Scientist: An exposed aspartate sits beside a patch of leucine and valine on this target, barstar from Allokutzneria.

The target sequence is MGAEPVNFDVGVKIVPNECLDAVAGEAVRRGCAVYVVPRAEGVGRHEFFRAVDRVIRLVPPIVGGRSWDAFADSLWEGITLLEHERIVIIWPDSSAVGDERDLALAILDDVARAVGDGKRVSVFVSTGNA

The starting minibinder is NELEKKKKKLEILEKEFEKIFEEMEEFFKEHPGDDDALAEYAAILNKLLEKIDKIKKEIEELQQ

This is the structural model for those sequences.
Amino acid sequence: MGAEPVNFDVGVKIVPNECLDAVAGEAVRRGCAVYVVPRAEGVGRHEFFRAVDRVIRLVPPIVGGRSWDAFADSLWEGITLLEHERIVIIWPDSSAVGDERDLALAILDDVARAVGDGKRVSVFVSTGNA
Amino acid sequence: NELEKKKKKLEILEKEFEKIFEEMEEFFKEHPGDDDALAEYAAILNKLLEKIDKIKKEIEELQQ
């Protein structure tokens, strides 16, 4: 019986919510720094930006909070400033951004792939346990 | 002496990290899918990891 190993390749991966604690555990065992996006206080892009900012400081801060391009740039810089080379981001409830979910996923994937300086960024996303 | 103190501090931090990680793994055996707890454990482990990395750098600099 061949079980699929957790894949930490660069980019976004969609996984079942019940897998997230195992992903985090394996990431820690591999020496990755693990950042879990906390529950957003509401629905929409602005609440998502705030949730990310709590765990990965957005540089510069998102004032007014309206542009996905500004978020992408600020997240890219925030990740670049982290000390660790192997970074795992877990987003447990992507339904929190509502109808912009596909856009958010594309942007996270673009940022994960654009970060240089020897960093490897994997993002694991679920639709949450509502 | 300074190096020895930092190595002892590193050992304490690494043991605390392992303790918290083991607690997290035991927690999720009983409470799978608790996303809020996962975020809280990750935050605690990240703070410990930052301290560990900082002191490892300090040790490395003293050994040059």

Colleague: All structures and binding outcomes here are computed estimates, and none has been measured. Each step mutates the parent, the best binder so far, and the contact partners we name belong to the target.

Scientist: Take E22N, F28L and K57R, where Glu22 has no steady partner, Phe28 touches Asp21 and Lys57 pairs with Glu83.

Colleague: Predicted affinity is about unchanged, so the parent stays. Leu28 still reaches Asp21, while Arg57 drops a salt bridge that seems dispensable.

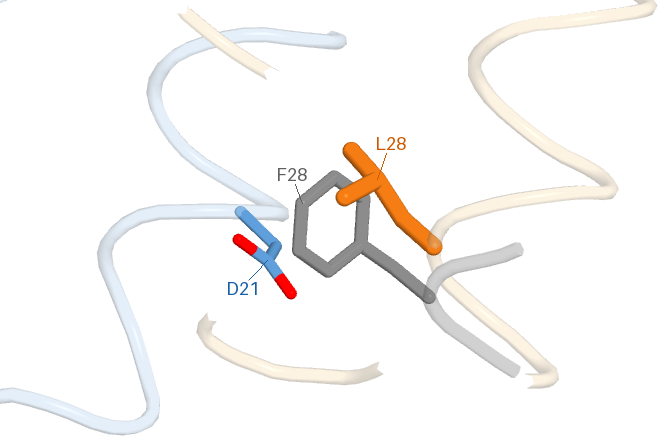
F28L beside target Asp21, with the old side chain gray, the new one orange and target residues blue. Here and below, any dashes link polar atoms that lie close in one sampled model; the text goes by what most predictions agree on, which may be fewer bonds.

Scientist: And F21L, L38Y and D53N? Phe21 covers Gly25, Val28 and Arg29; Leu38 meets Leu20, Asp21 and Val36; Asp53 grazes His84.

Colleague: The modelled interaction gets far weaker, with no reliable placement of the binder. Tyrosine may crowd the leucine's niche, though any of the three could contribute.

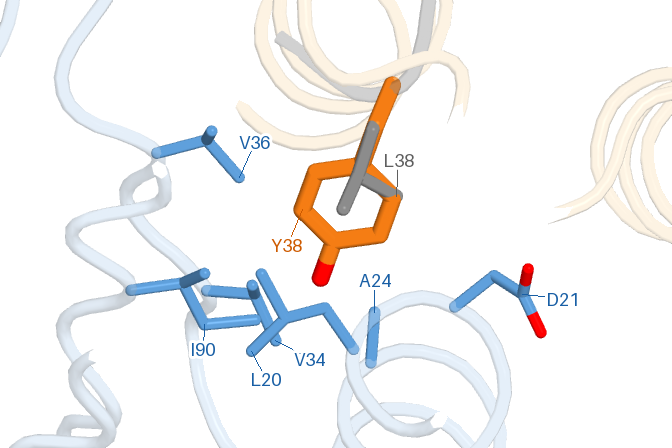
L38Y overlaid on the parent's pose, near target Leu20, Asp21 and Val36.

Scientist: What about D35A and D36I? Asp35 hydrogen-bonds to Asn17 and touches Pro92, and Asp36 pairs with the target's Arg39.

Colleague: They are predicted to be harmful. Ala35 still touches Pro92 and Ile36 rests against that arginine, but neither side chain can form polar bonds, which may be the cost.

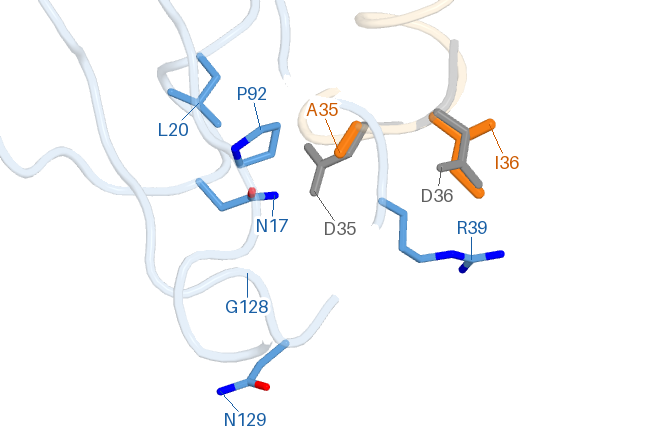
D35A and D36I near target Asn17, Arg39 and Pro92.

Scientist: Consider P32K, G33K and L49H. Pro32 brushes Asp21, Gly33's backbone bonds to Asn129, and Leu49 lies against Ala33 and His84.

Colleague: This is a poorer predicted binder, although Lys32 pairs with Asp21, Lys33 adds contact with Glu18 and His49 keeps both neighbours. Replacing proline and glycine might disturb the binder's loop.

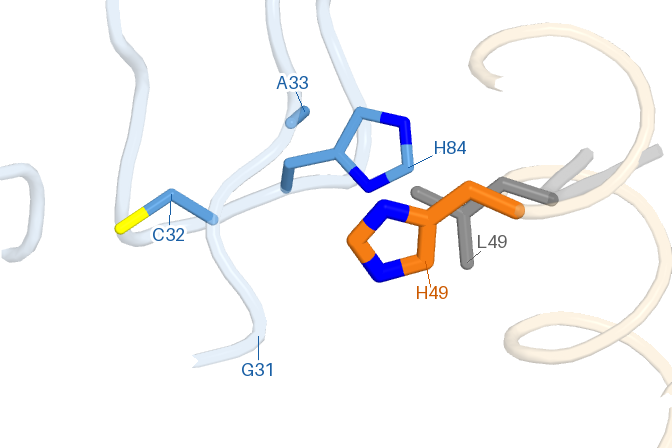
L49H near target Ala33 and His84.

Scientist: How do E25Y and N46W fare? Glu25 pairs with Arg29, while Asn46 bonds to Val34's backbone and touches Tyr35.

Colleague: They are predicted to diminish binding sharply, and no dependable complex emerges. Tyrosine gives up the charge pairing, and tryptophan may be too bulky against the target's strand.

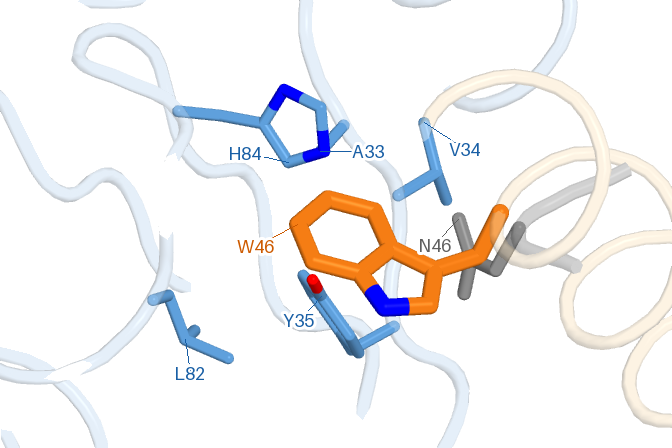
N46W overlaid on the parent's pose, near target Ala33, Val34 and Tyr35.

Scientist: Then D36E and A39G? Asp36 has its salt bridge, and Ala39 sits on Val36 and Pro38.

Colleague: Predicted affinity is lower. Glu36 finds no lasting partner and Gly39 hardly reaches Val36. Glycine may also loosen the binder's helix.

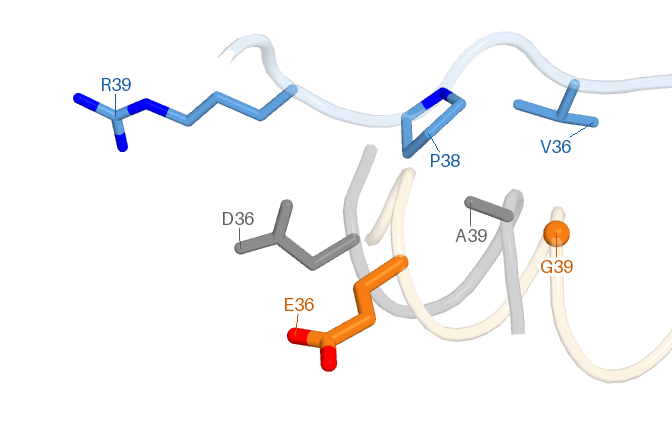
D36E and A39G near target Val36, Pro38 and Arg39.

Scientist: What about D35R and A39R, replacing the aspartate at Asn17 and Pro92 and the alanine on Val36 and Pro38?

Colleague: The modelled interaction gets stronger, and this becomes the parent. Arg35 pairs with Asp21, bonds to Asn17's side chain and backbone, and lies across Leu20 and Pro92. The binder's Arg39 bonds to Val36's backbone and extends its packing to Val55, while Asp36 loses its salt bridge. Arginine's greasy stem and charged tip probably suit this mixed surface.

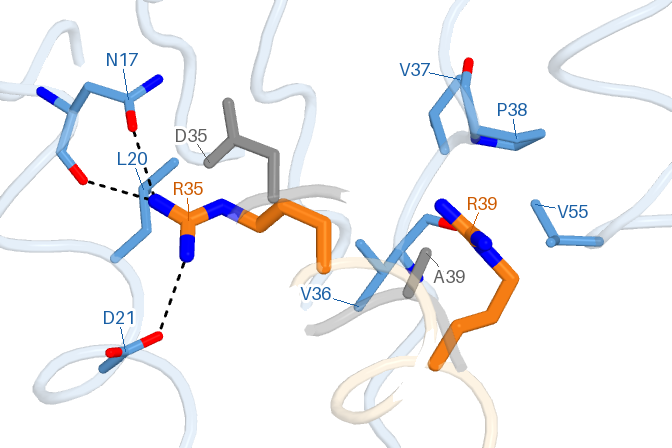
D35R and A39R near target Asn17, Asp21, Val36 and Val55.

Scientist: From there, take R35Y, L49H and E50R. Arg35 has that network, Leu49 now touches Gly31, Cys32 and His84, and Glu50 sits against the like-charged Glu83.

Colleague: The combination is predicted to be harmful. Arg50 pairs with Glu83 and Tyr35 keeps the Asn17 bonds, but the Asp21 salt bridge goes and His49 misses Cys32. Those losses may outweigh the gain.

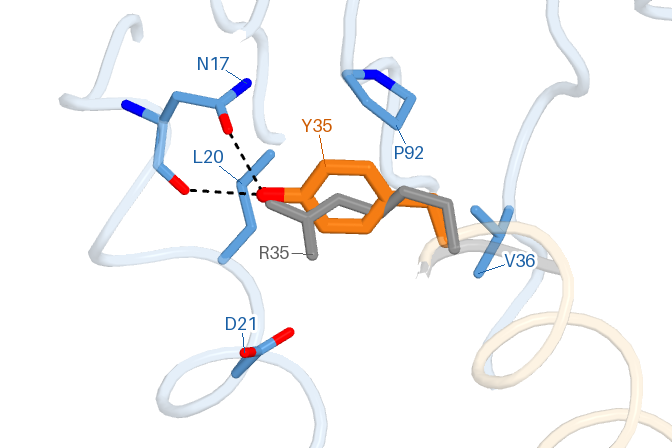
R35Y near target Asn17, Leu20, Asp21 and Pro92.

Scientist: And L38Y with L49Y? Leu38 now rests on Ala24 and Val36, and Leu49 on Gly31, Cys32 and His84.

Colleague: Predicted affinity is far lower, and the binder's position becomes uncertain. Both variants with Tyr38 behave this way, suggesting too little room for a ring.

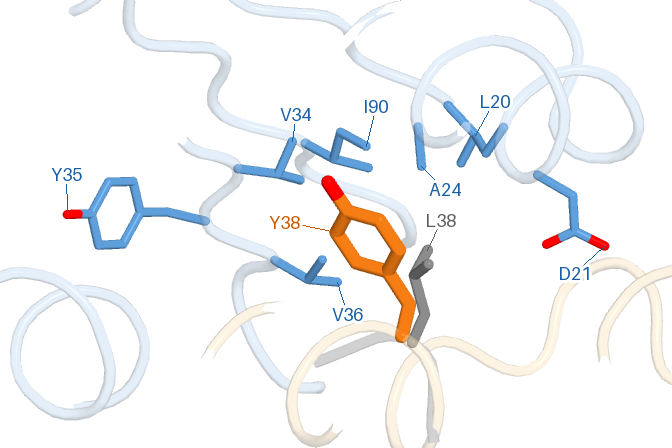
L38Y overlaid on the parent's pose, near target Ala24 and Val36.

Scientist: What of F21A, L49K and E50L, removing the ring over Val28, the leucine at His84 and the acid beside Glu83?

Colleague: Together they are predicted to be harmless, with no gain, so the parent stays. Ala21 only skims Val28, Lys49 keeps just Gly31, and Leu50 touches Glu83 and His84. Relieving charge repulsion may offset the lost packing.

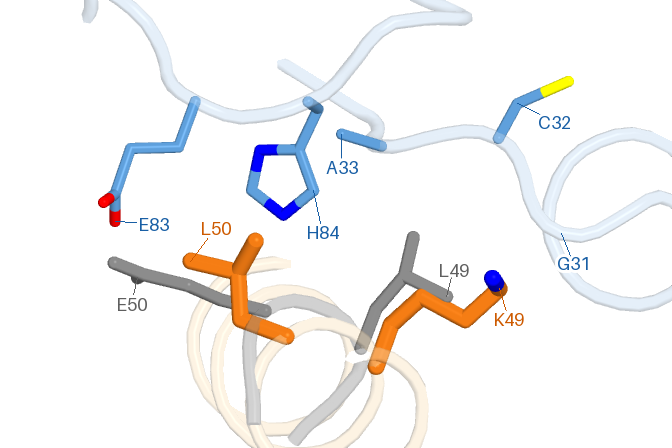
L49K and E50L near target Gly31, Glu83 and His84.

Scientist: How about R39Q and D53N? The binder's Arg39 touches Val36, Pro38 and Val55, while Asp53 has no regular partner.

Colleague: The modelled interaction holds about level, and neither is kept. Gln39 loses the backbone bond and Pro38 but covers both valines, so packing may matter more than charge here.

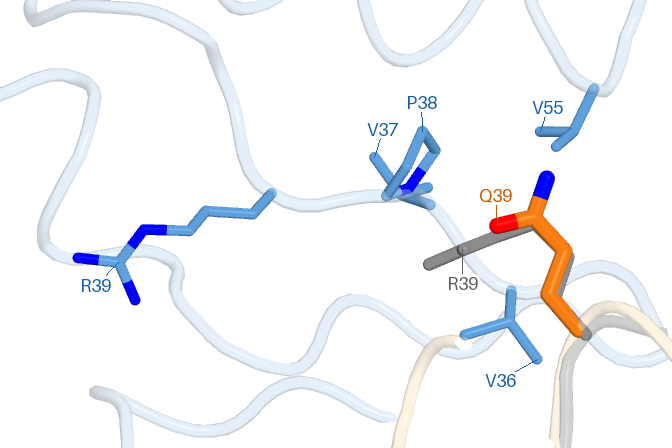
R39Q near target Val36, Pro38 and Val55.

Scientist: Consider M24L and N46Y. Met24 grazes Gly25 and Val28, while Asn46 touches Ala33 and bonds to Val34's backbone.

Colleague: That is a much poorer predicted binder, without a trustworthy arrangement. Suspicion falls on Tyr46, another ring replacing a compact hydrogen-bonding group, though it is not isolated.

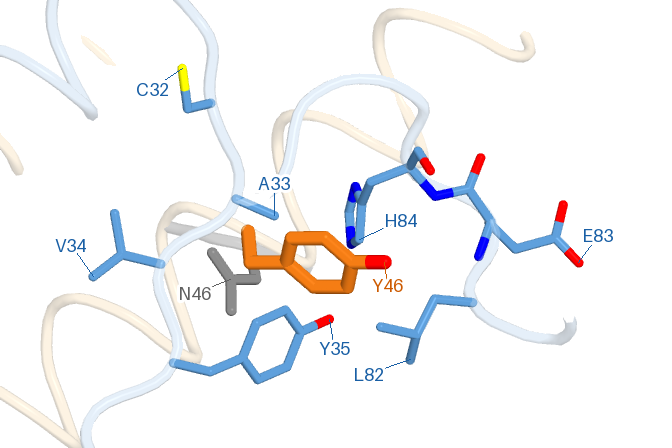
N46Y overlaid on the parent's pose, near target Ala33, Val34 and Tyr35.

Scientist: And F28G with R35L, where both original residues contact Asp21?

Colleague: They are predicted to diminish binding. Gly28 loses touch with the target, and Leu35 keeps Leu20 and Pro92 but no polar bonds. Greasy contact alone appears insufficient there.

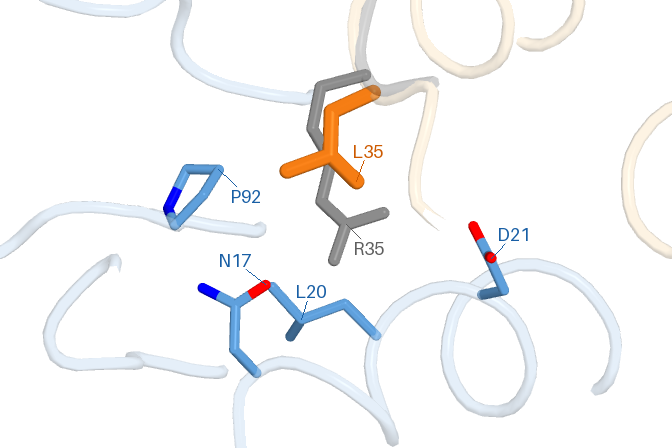
R35L near target Asn17, Leu20, Asp21 and Pro92.

Scientist: What about L38I and N46R, changing the leucine on Ala24 and Val36 and the asparagine bonded to Val34?

Colleague: The modelled interaction gets much weaker, with no convincing docking. Isoleucine branches closer to the backbone and arginine is much longer than asparagine, so either could fit badly.

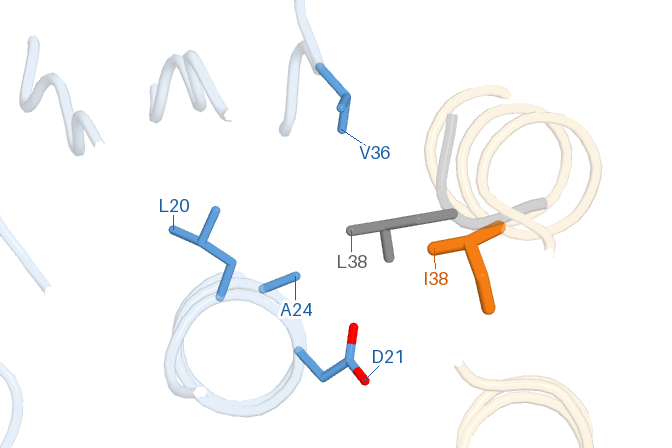
L38I overlaid on the parent's pose, near target Ala24 and Val36.

Scientist: Take F21L, P32Q and R35A. Phe21 spans Gly25, Val28 and Arg29, Pro32 brushes Asp21, and Arg35 holds Asn17 and Asp21.

Colleague: Predicted affinity is far lower. Leu21 keeps Val28 and Arg29, and Gln32 bonds to Glu18's backbone, but Ala35 retains only Pro92. Losing the arginine's network is the likeliest cause.

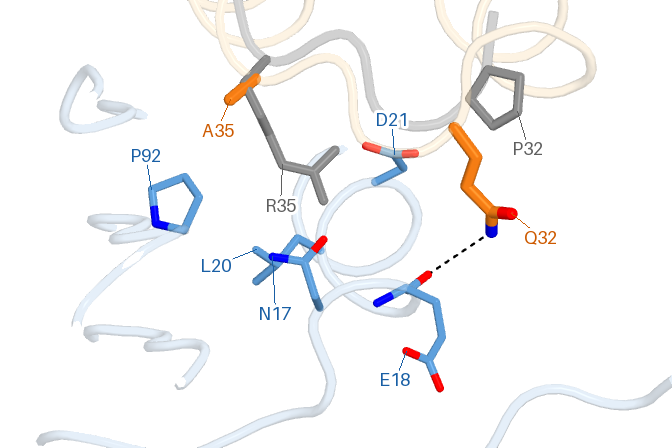
R35A and P32Q near target Asn17, Glu18, Asp21 and Pro92.

Scientist: And F17H, F28L and A42V, whose original residues touch Val28, Asp21 and Val34 respectively?

Colleague: They are predicted to be helpful, and all three enter the parent. His17 only grazes Val28, while Leu28 and Val42 keep the same partners. Valine may fill the space at Val34 better, but the contacts do not settle the cause.

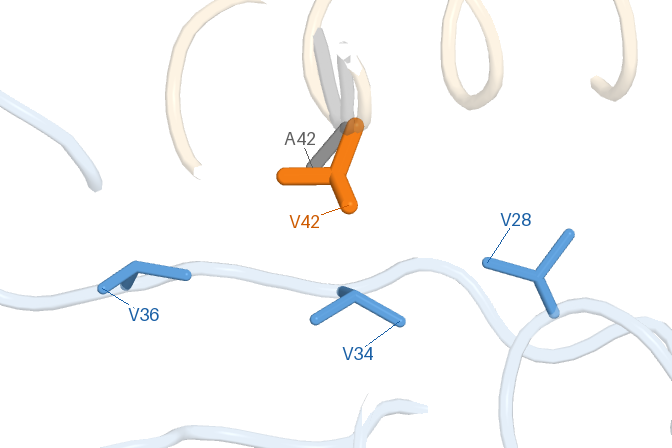
A42V near target Val28, Val34 and Val36.

Scientist: What about F21Y, R35W and L49Y? Phe21 and Arg35 retain their partners, and Leu49 lies on Ala33 and His84.

Colleague: The modelled interaction gets weaker. Tyr21 bonds to Arg29 and Gly25's backbone, and Tyr49 touches Gly31 and His84. Trp35 packs on Leu20, Asp21 and Pro92 but loses the polar bonds, which probably matters most.

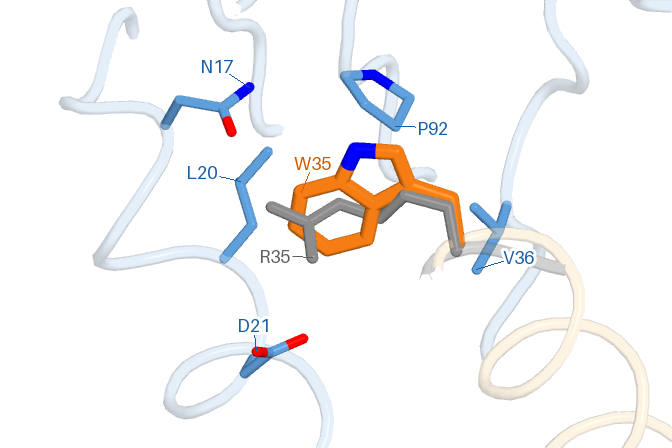
R35W near target Asn17, Leu20, Asp21 and Pro92.

Scientist: Which design is best overall?

Colleague: The one carrying F17H, F28L, D35R, A39R and A42V, a far better predicted binder than the start, with a confidently modelled interface.

Its sequence is NELEKKKKKLEILEKEHEKIFEEMEEFLKEHPGDRDALREYVAILNKLLEKIDKIKKEIEELQQ

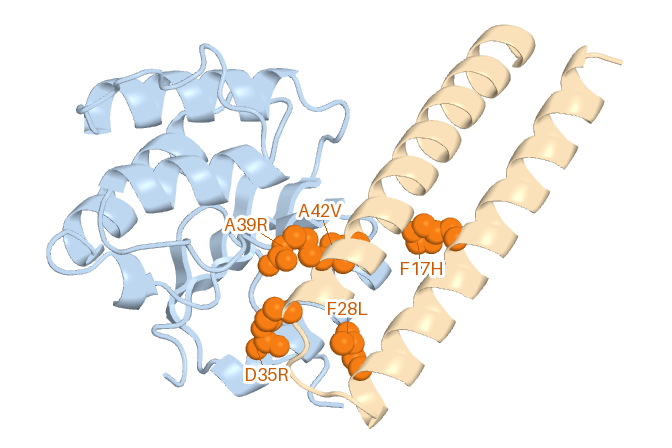
The final complex, with the target pale blue, the binder pale orange and mutated side chains as orange spheres.

Scientist: So what does this target want?

Colleague: The predictions favor arginine at binder position 35, reaching the target's Asp21 and Asn17. Along the same helix they favor Leu38 on Ala24 and Val36, a long side chain at 39 covering Val36 and Val55, and compact Val42 and hydrogen-bonding Asn46 against Val34. Phe21, Glu25 and Leu49 add contacts around the target's Val28, Arg29 and His84, though positions 21 and 49 show some tolerance.

The predictions argue against removing Arg35, replacing Leu38 with tyrosine or isoleucine, or putting bulky residues at 46. Because mutations always come in groups, each of these preferences is an inference.